Designing a small binder against an actinomycete sulfur carrier protein

This site asks one small protein to do several kinds of chemistry at once. The sulfur carrier protein from Actinomycetota offers an exposed strand edge that needs backbone hydrogen bonds, nonpolar patches that need covering, and charges of both signs close by. All structures and effects on binding here are computed estimates, and none has been measured.

Target sequence: MLEVVLNGEVVTIEAPTSISKLVDELKAPTNGVAVAVNREIVPRSKWDTFFLSDQDAIEVVTIFQGG

Starting binder, 94 residues: GPVIKEKVTIRITNEDGDTITLSNKDGNDVISEDDLEDAIYDIFTGNKLTVEIEKEDGSTTTLSFEFFTFSGKPTRTNRKAWIIKEIVKAAIAQ

A model of the two together, with the target as the first chain:
């Protein structure tokens, strides 16, 4: 089990967990979602192979543009 | 670091309707990423943030951000480097 901080919420998740698995479990949309780990954006192309570590700070955010 | 030299007014609004305004329309100043980070840190109290960017010609672009959690409860976070890059991108876009 890993302890991580997701958007300021301390959560316990399985080990191993990739970013892809996390996004799926959060039910986040597949479009308009950005993920950062420890203040660095992880591009979608790396989500399947980026595995989270204990105490990682993760942010998962939708971004919509209007105007 | 990157700065916004284009003449814009940026309004950052939290879920409570509180707004911080940054503008370089009236002076020689630029808007830096640090200025944006400071404003977001000061105002962000929930899990949603709205940013309105008004350009010199009066056109506006609005960015809406929502942060995901398992609990679904609002969370406070003070380190939002990626949304700052999206704000800068929108402010300098033609």
């Amino acid at each position: 089990m890993l302890e991580v901080v997701l958007n300021g919420e301390v959560v316990t998740i399985e080990a191993p967990t990739s970013i892809s698995k996390l996004v799926d479990e959060l039910k986040a949309p597949t479009n308009g979602v950005a993920v950062a780990v420890n203040r660095e954006i992880v591009p979608r192309s790396k989500w399947d192979t980026f595995f989270l570590s204990d105490q990682d700070a993760i942010e998962v955010v939708t971004i919509f543009q209007g105007g | 670091g990157p700065v916004i030299k284009e003449k814009v007014t940026i309004r950052i609004t939290n879920e409570d309707g509180d707004t911080i305004t940054l503008s370089n329309k009236d002076g020689n100043d630029v808007i830096s990423e640090d200025d944006l980070e400071d404003a977001i840190y000061d105002i962000f109290t929930g899990n949603k943030l709205t940013v309105e960017i008004e350009k010199e010609d009066g056109s506006t672009t609005t960015l809406s951000f929502e942060f995901f959690t398992f609990s679904g409860k609002p969370t406070r976070t003070n380190r939002k480097a990626w949304i700052i890059k999206e704000i800068v991108k929108a402010a300098i876009a033609q």

At the start, the binder's fourth strand pairs with the target's C-terminal strand. The following binder loop carries F68 and F70 toward target L6, L26 and A28, while the binder's second helix covers target A34, I41 and V61. Each trial modifies the running best, and substitutions always refer to the binder.

Trial 1 changes T to H at position 62. Versus the running best, the variant is probably an equally good binder, and it is set aside. Both residues hydrogen-bond to target G66 backbone to backbone, a contact that needs no particular side chain.

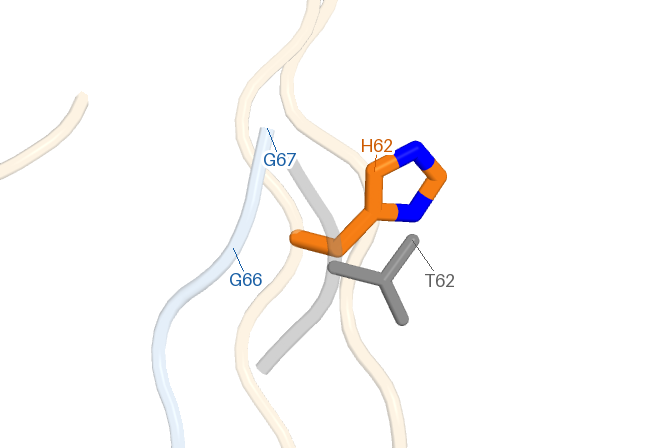
T to H at position 62 near target G66 and G67, with the old side chain gray, the new one orange and target residues blue. Throughout, dashed lines are the polar contacts of just the one model drawn; the text counts only contacts that most of the models share.

Trial 2 changes F to Y at position 68 and F to W at 70. Edited this way, the binder is predicted to bind less strongly. The original loop rings lie against target residues including V60, L6 and L26, but the variant cannot be placed reliably. Larger, more polar rings may fit poorly, though either could be responsible.

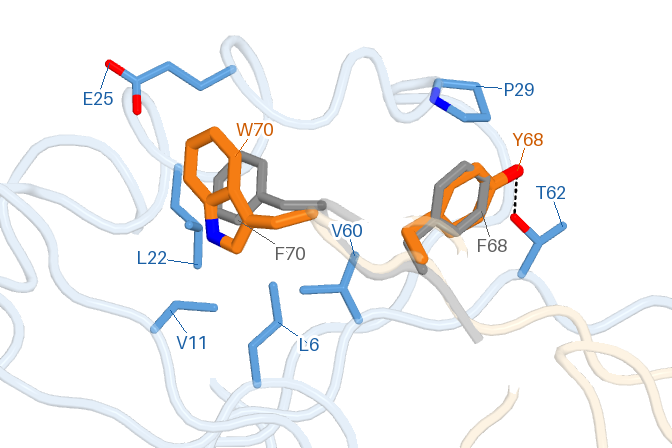
F to Y at 68 and F to W at 70, with target L6, V11, P29 and V60.

Trial 3 changes F to Q at position 65, E to P at 66 and T to H at 75. Predicted affinity falls sharply, and no dependable complex emerges. Originally, binder F65 covers target V61 and I63, E66 pairs with target T62, and T75 hydrogen-bonds to target N7. Proline lacks the backbone NH used in strand pairing, making it a plausible but unproven culprit.

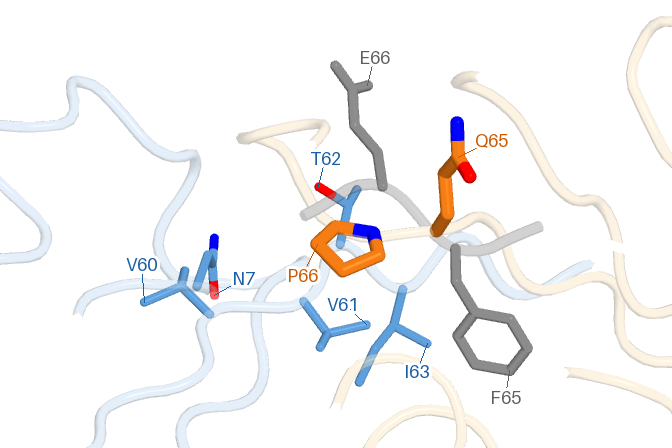
F to Q at 65 and E to P at 66, with target V61, T62 and I63.

Trial 4 changes T to S at position 62 and T to N at 69. The modelled association is on par with the running best, which stays. Serine keeps the backbone bond to target G66, and loop residue 69 only grazes the target in either form.

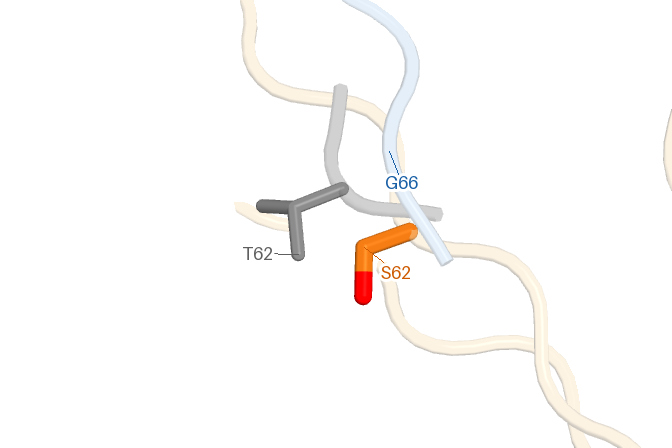
T to S at 62, beside target G66.

Trial 5 changes W to F at position 82 and E to A at 86, both in the second helix. Predicted binding improves, and this becomes the running best. Binder F82 keeps tryptophan's contacts with target A34, I41 and V61 and adds V35, A36, E59 and I63. Alanine gives up glutamate's contact with target I63. The smaller ring may settle better, or removing a charge beside a nonpolar residue may help.

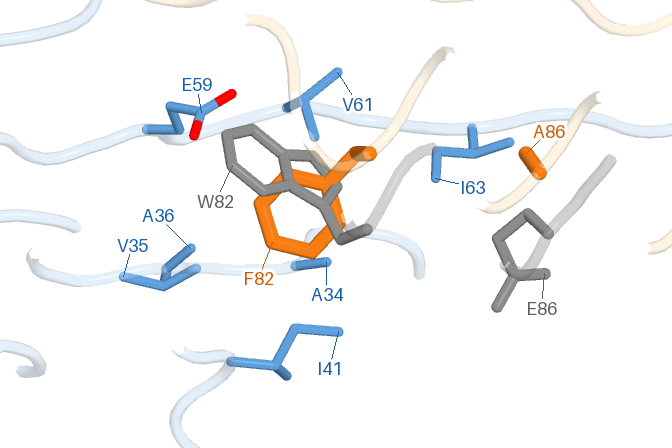
W to F at 82 and E to A at 86, with target A34, I41, V61 and I63.

Trial 6 changes S to E at position 64. The variant probably binds as well as the running best, and it is not kept. This strand position holds target F64 through the backbone, and glutamate preserves that bond.

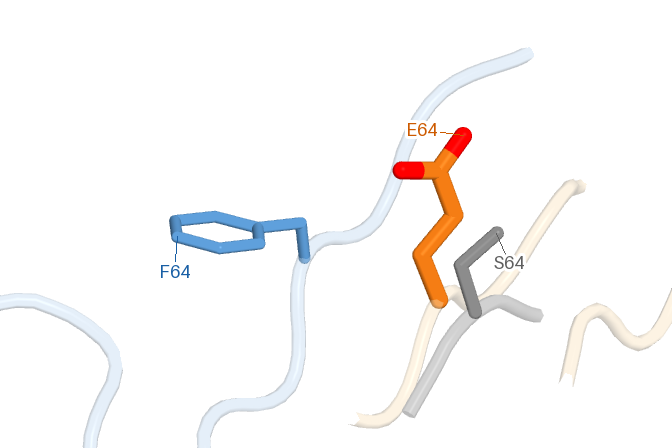
S to E at 64, beside target F64.

Trial 7 changes E to Q at position 66. The binder is expected to bind just as strongly, so the running best stands. Backbone pairing with target T62 persists, suggesting that the charge matters little here.

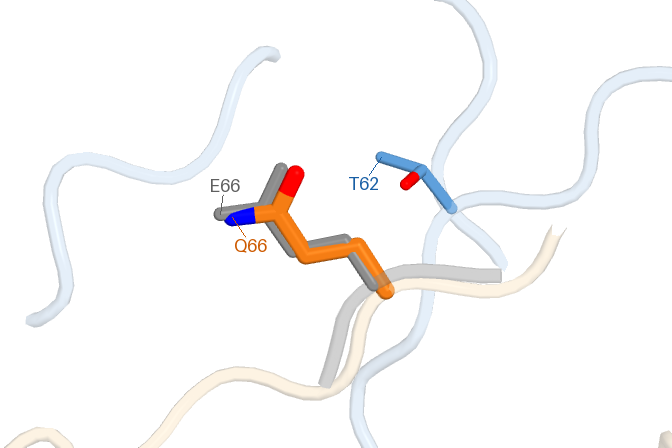
E to Q at 66, beside target T62.

Trial 8 changes T to N at position 69 and F to I at 70. Computed affinity falls. Isoleucine still meets target L6, V11 and L26 but loses L22 and E25, and binder residues 70 and 71 both lose backbone bonds to target E9. Since N69 was tolerated earlier, a loop unsettled by I70 is a reasonable guess for this particular design.

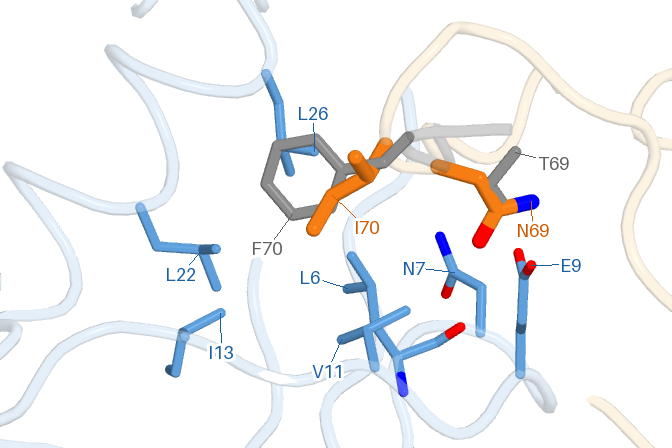
F to I at 70 and T to N at 69, with target L6, E9, V11 and L26.

Trial 9 changes E to A at position 66, F to I at 67 and S to R at 71. The predicted association is strongly disfavored relative to the running best, with no trustworthy binding geometry. The original residues pair with target T62, rest against target N7 and V61, and hydrogen-bond to target E9, respectively. The loss cannot be assigned to any one of them.

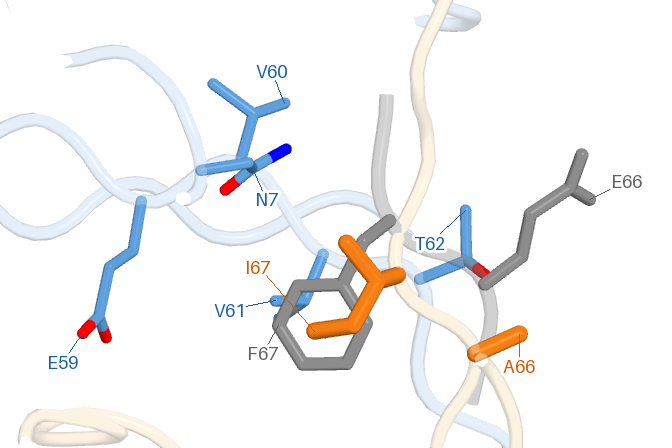
F to I at 67 and E to A at 66, with target N7, V61 and T62.

Trial 10 changes E to Q at position 66, R to D at 79 and K to R at 85. Predicted binding improves greatly, and all three are carried forward. In the second helix, binder R79 sat near target R39, positive against positive. Aspartate forms a salt bridge there instead, despite lying near the negative target E59. Q66 was neutral alone and residue 85 makes no lasting contact, so relief of repulsion is the likeliest explanation, though it is not isolated.

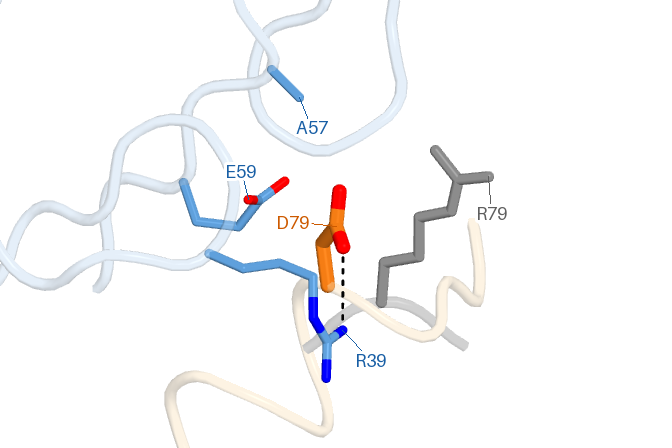
R to D at 79, with target R39, A57 and E59.

Trial 11 changes T to I at position 61 and F to K at 70. Versus the running best, this is probably a much weaker binder. Residue 61 still touches target Q65. Lysine keeps the backbone bond to target E9 but loses L6 and brings a charge beside V11 and L26, which is likely costly. The salt bridge from binder E37 to target R39 also disappears.

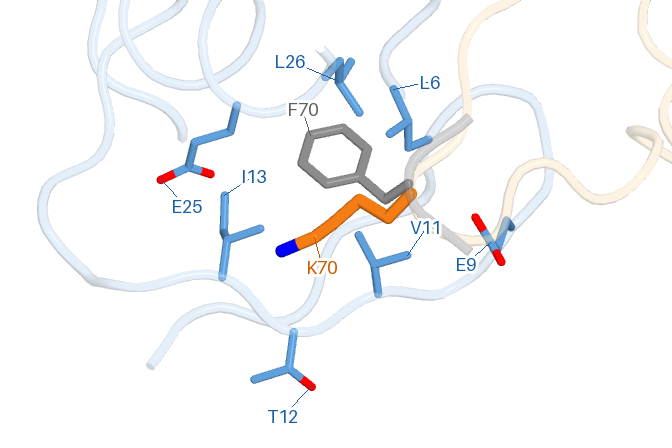
F to K at 70, with the old binder laid onto the new pose, near target L6, E9, V11 and L26.

Trial 12 changes F to W at position 67, at the end of the pairing strand. The binder is predicted to bind less strongly. Tryptophan keeps the contacts with target N7 and V61 and hydrogen-bonds to E59, but binder K80 and I83 lose their packing against target N7 and E59, respectively. The bulkier ring may disturb the neighboring helix, at a cost that even a new salt bridge from K80 to target E59 does not repay.

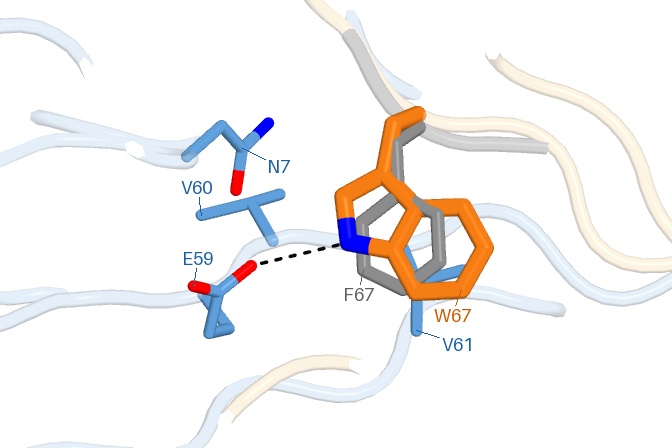
F to W at 67, with target N7, E59, V60 and V61.

Trial 13 changes F to I at position 70 and I to M at 87. Modelled affinity rises, giving a new running best. Isoleucine sheds the ring's nonpolar contacts but, unlike in trial 8, keeps the backbone bond to target E9. On the second helix, flexible methionine extends residue 87's reach from target I63 to A34 and I41. That wider coverage may supply the gain, although the substitutions were not tested singly.

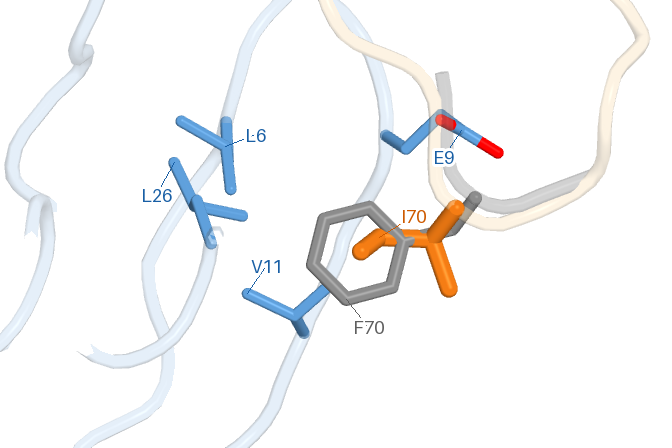
F to I at 70, with target L6, E9, V11 and L26.

Trial 14 changes N to R at position 78, in the second helix. The computed association is favored over the running best, and the variant takes its place. Asparagine made a hydrogen bond to target R39 involving the backbone, whereas arginine only brushes that residue. The contacts do not explain the gain.

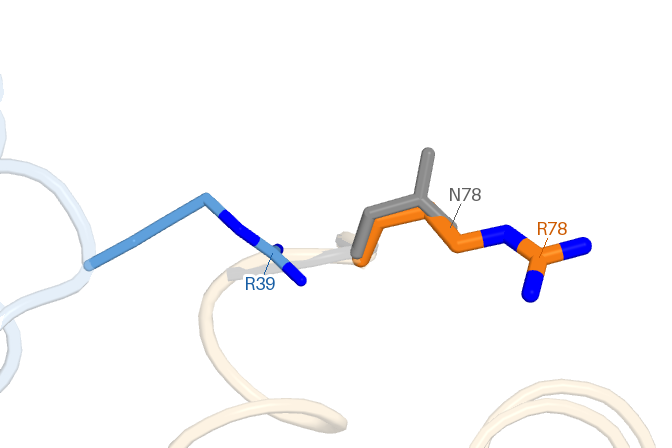
N to R at 78, beside target R39.

Trial 15 changes F to I at position 68 and A to F at 86. Predicted binding suffers. Isoleucine keeps the backbone bond to target N7 but trades A28 and V60 for L26. Residue 86 still touches target I41, while binder M87 no longer does. Either poorer filling by the loop or crowding on the helix could be responsible.

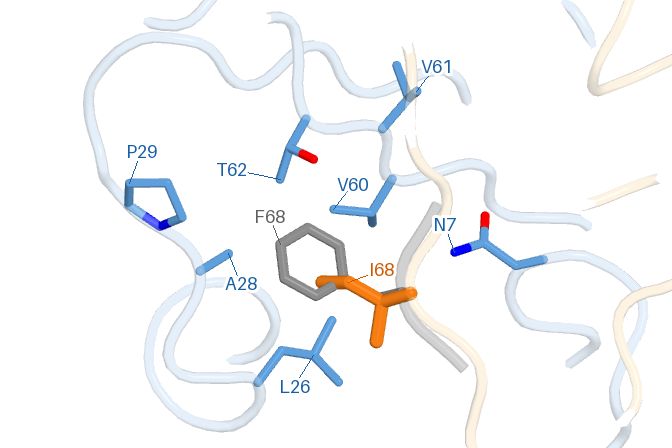
F to I at 68, with target N7, L26, A28 and V60.

Trial 16 changes F to D at position 68 and D to L at 79. This is probably a far weaker binder than the running best, and its position on the target is uncertain. It puts a charge where a ring met target A28 and V60, and a hydrocarbon where aspartate paired with target R39. Both look like chemical mismatches.

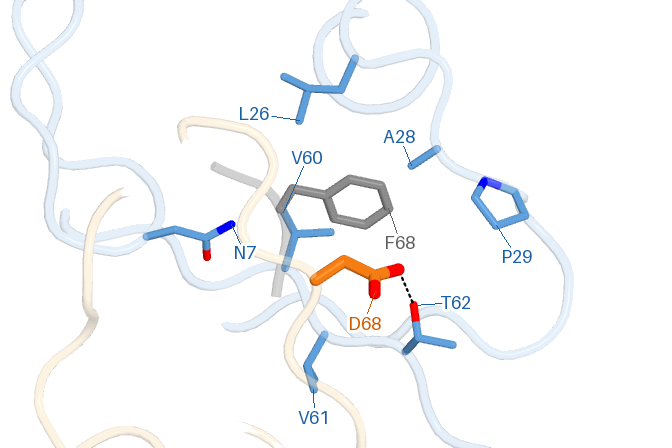
F to D at 68, with target N7, A28, P29 and V60.

Trial 17 changes F to M at position 65. The binder is expected to bind just as strongly, and the substitution is not adopted. Methionine covers target V61 and I63 as phenylalanine does, so this strand position seems not to require a ring.

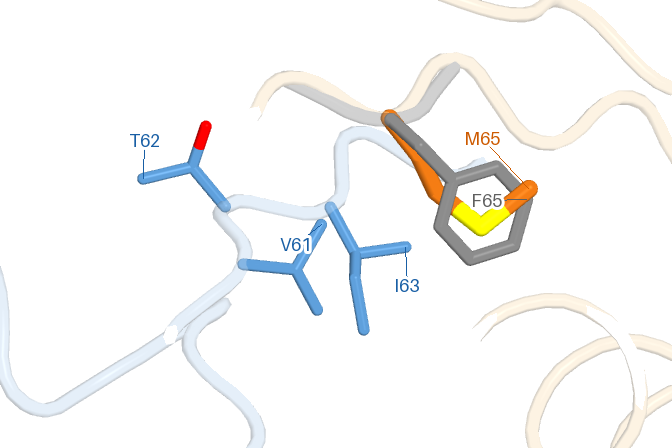
F to M at 65, with target V61, T62 and I63.

Trial 18 changes T to V at position 61 and D to N at 79. Predicted affinity holds steady, and the running best remains. Valine still touches target Q65. Asparagine replaces the salt bridge to target R39 with a hydrogen bond and removes the like charge near target E59. These effects may cancel, which suggests that trial 10 owed more to losing arginine than to gaining a negative charge.

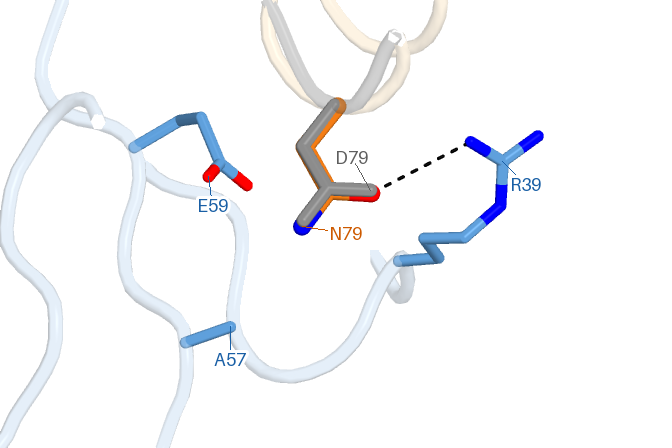
D to N at 79, with target R39, A57 and E59.

Trial 19 changes E to Q at position 37, F to L at 65 and F to M at 68. The modelled association is strongly disfavored relative to the running best. Leucine and methionine keep their predecessors' contacts, and M68 adds target L26. However, residue 37, in the first helix, loses its salt bridge to target R39, and binder F82 and I83 lose touch with target I41 and A34, respectively. The missing charge is a suspect, but subtler changes in fit could also contribute.

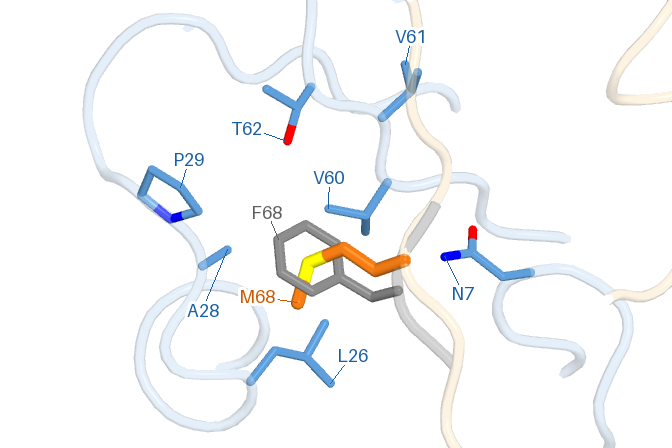
F to M at 68, with target N7, L26, A28 and V60.

The best design overall comes from trial 14 and is predicted to bind far better than the start, with a confidently modelled interface. It carries Q66, I70, R78, D79, F82, R85, A86 and M87.

Final binder: GPVIKEKVTIRITNEDGDTITLSNKDGNDVISEDDLEDAIYDIFTGNKLTVEIEKEDGSTTTLSFQFFTISGKPTRTRDKAFIIRAMVKAAIAQ

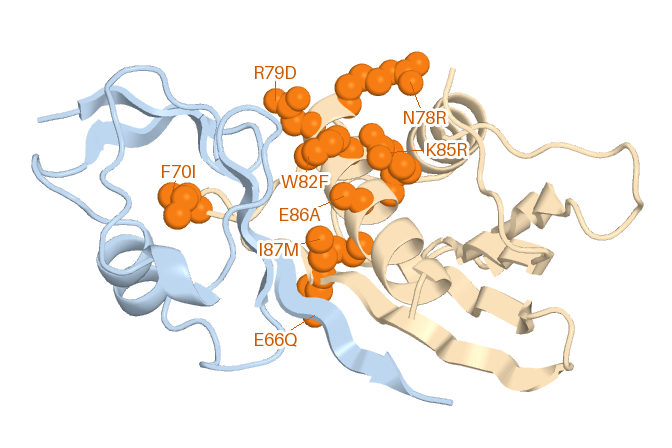
The whole final complex, with the target pale blue, the binder pale orange and side chains that differ from the start as orange spheres.

For this target, the predictions favor an intact binder strand paired with target T62, F64 and G66. Binder positions 62, 64 and 66 work through the backbone and accept several polar side chains, though proline is best avoided. Position 65 takes phenylalanine or methionine over target V61 and I63, and 67 prefers phenylalanine to tryptophan. In the binder loop, every variant replacing F68 fared worse, although always alongside other substitutions. Position 70 appears to suit phenylalanine or, depending on context, isoleucine, with the loop's hydrogen bonds to target N7 and E9 preserved. Lysine or tryptophan there looks risky.

On the second helix, the predictions favor binder F82, I83, a small A86 and M87 over the nonpolar patch around target A34 and I41. Facing target R39, they favor keeping binder E37 and placing aspartate or asparagine at 79 in place of arginine. Arginine is favored at neighboring position 78, for reasons the contacts leave open.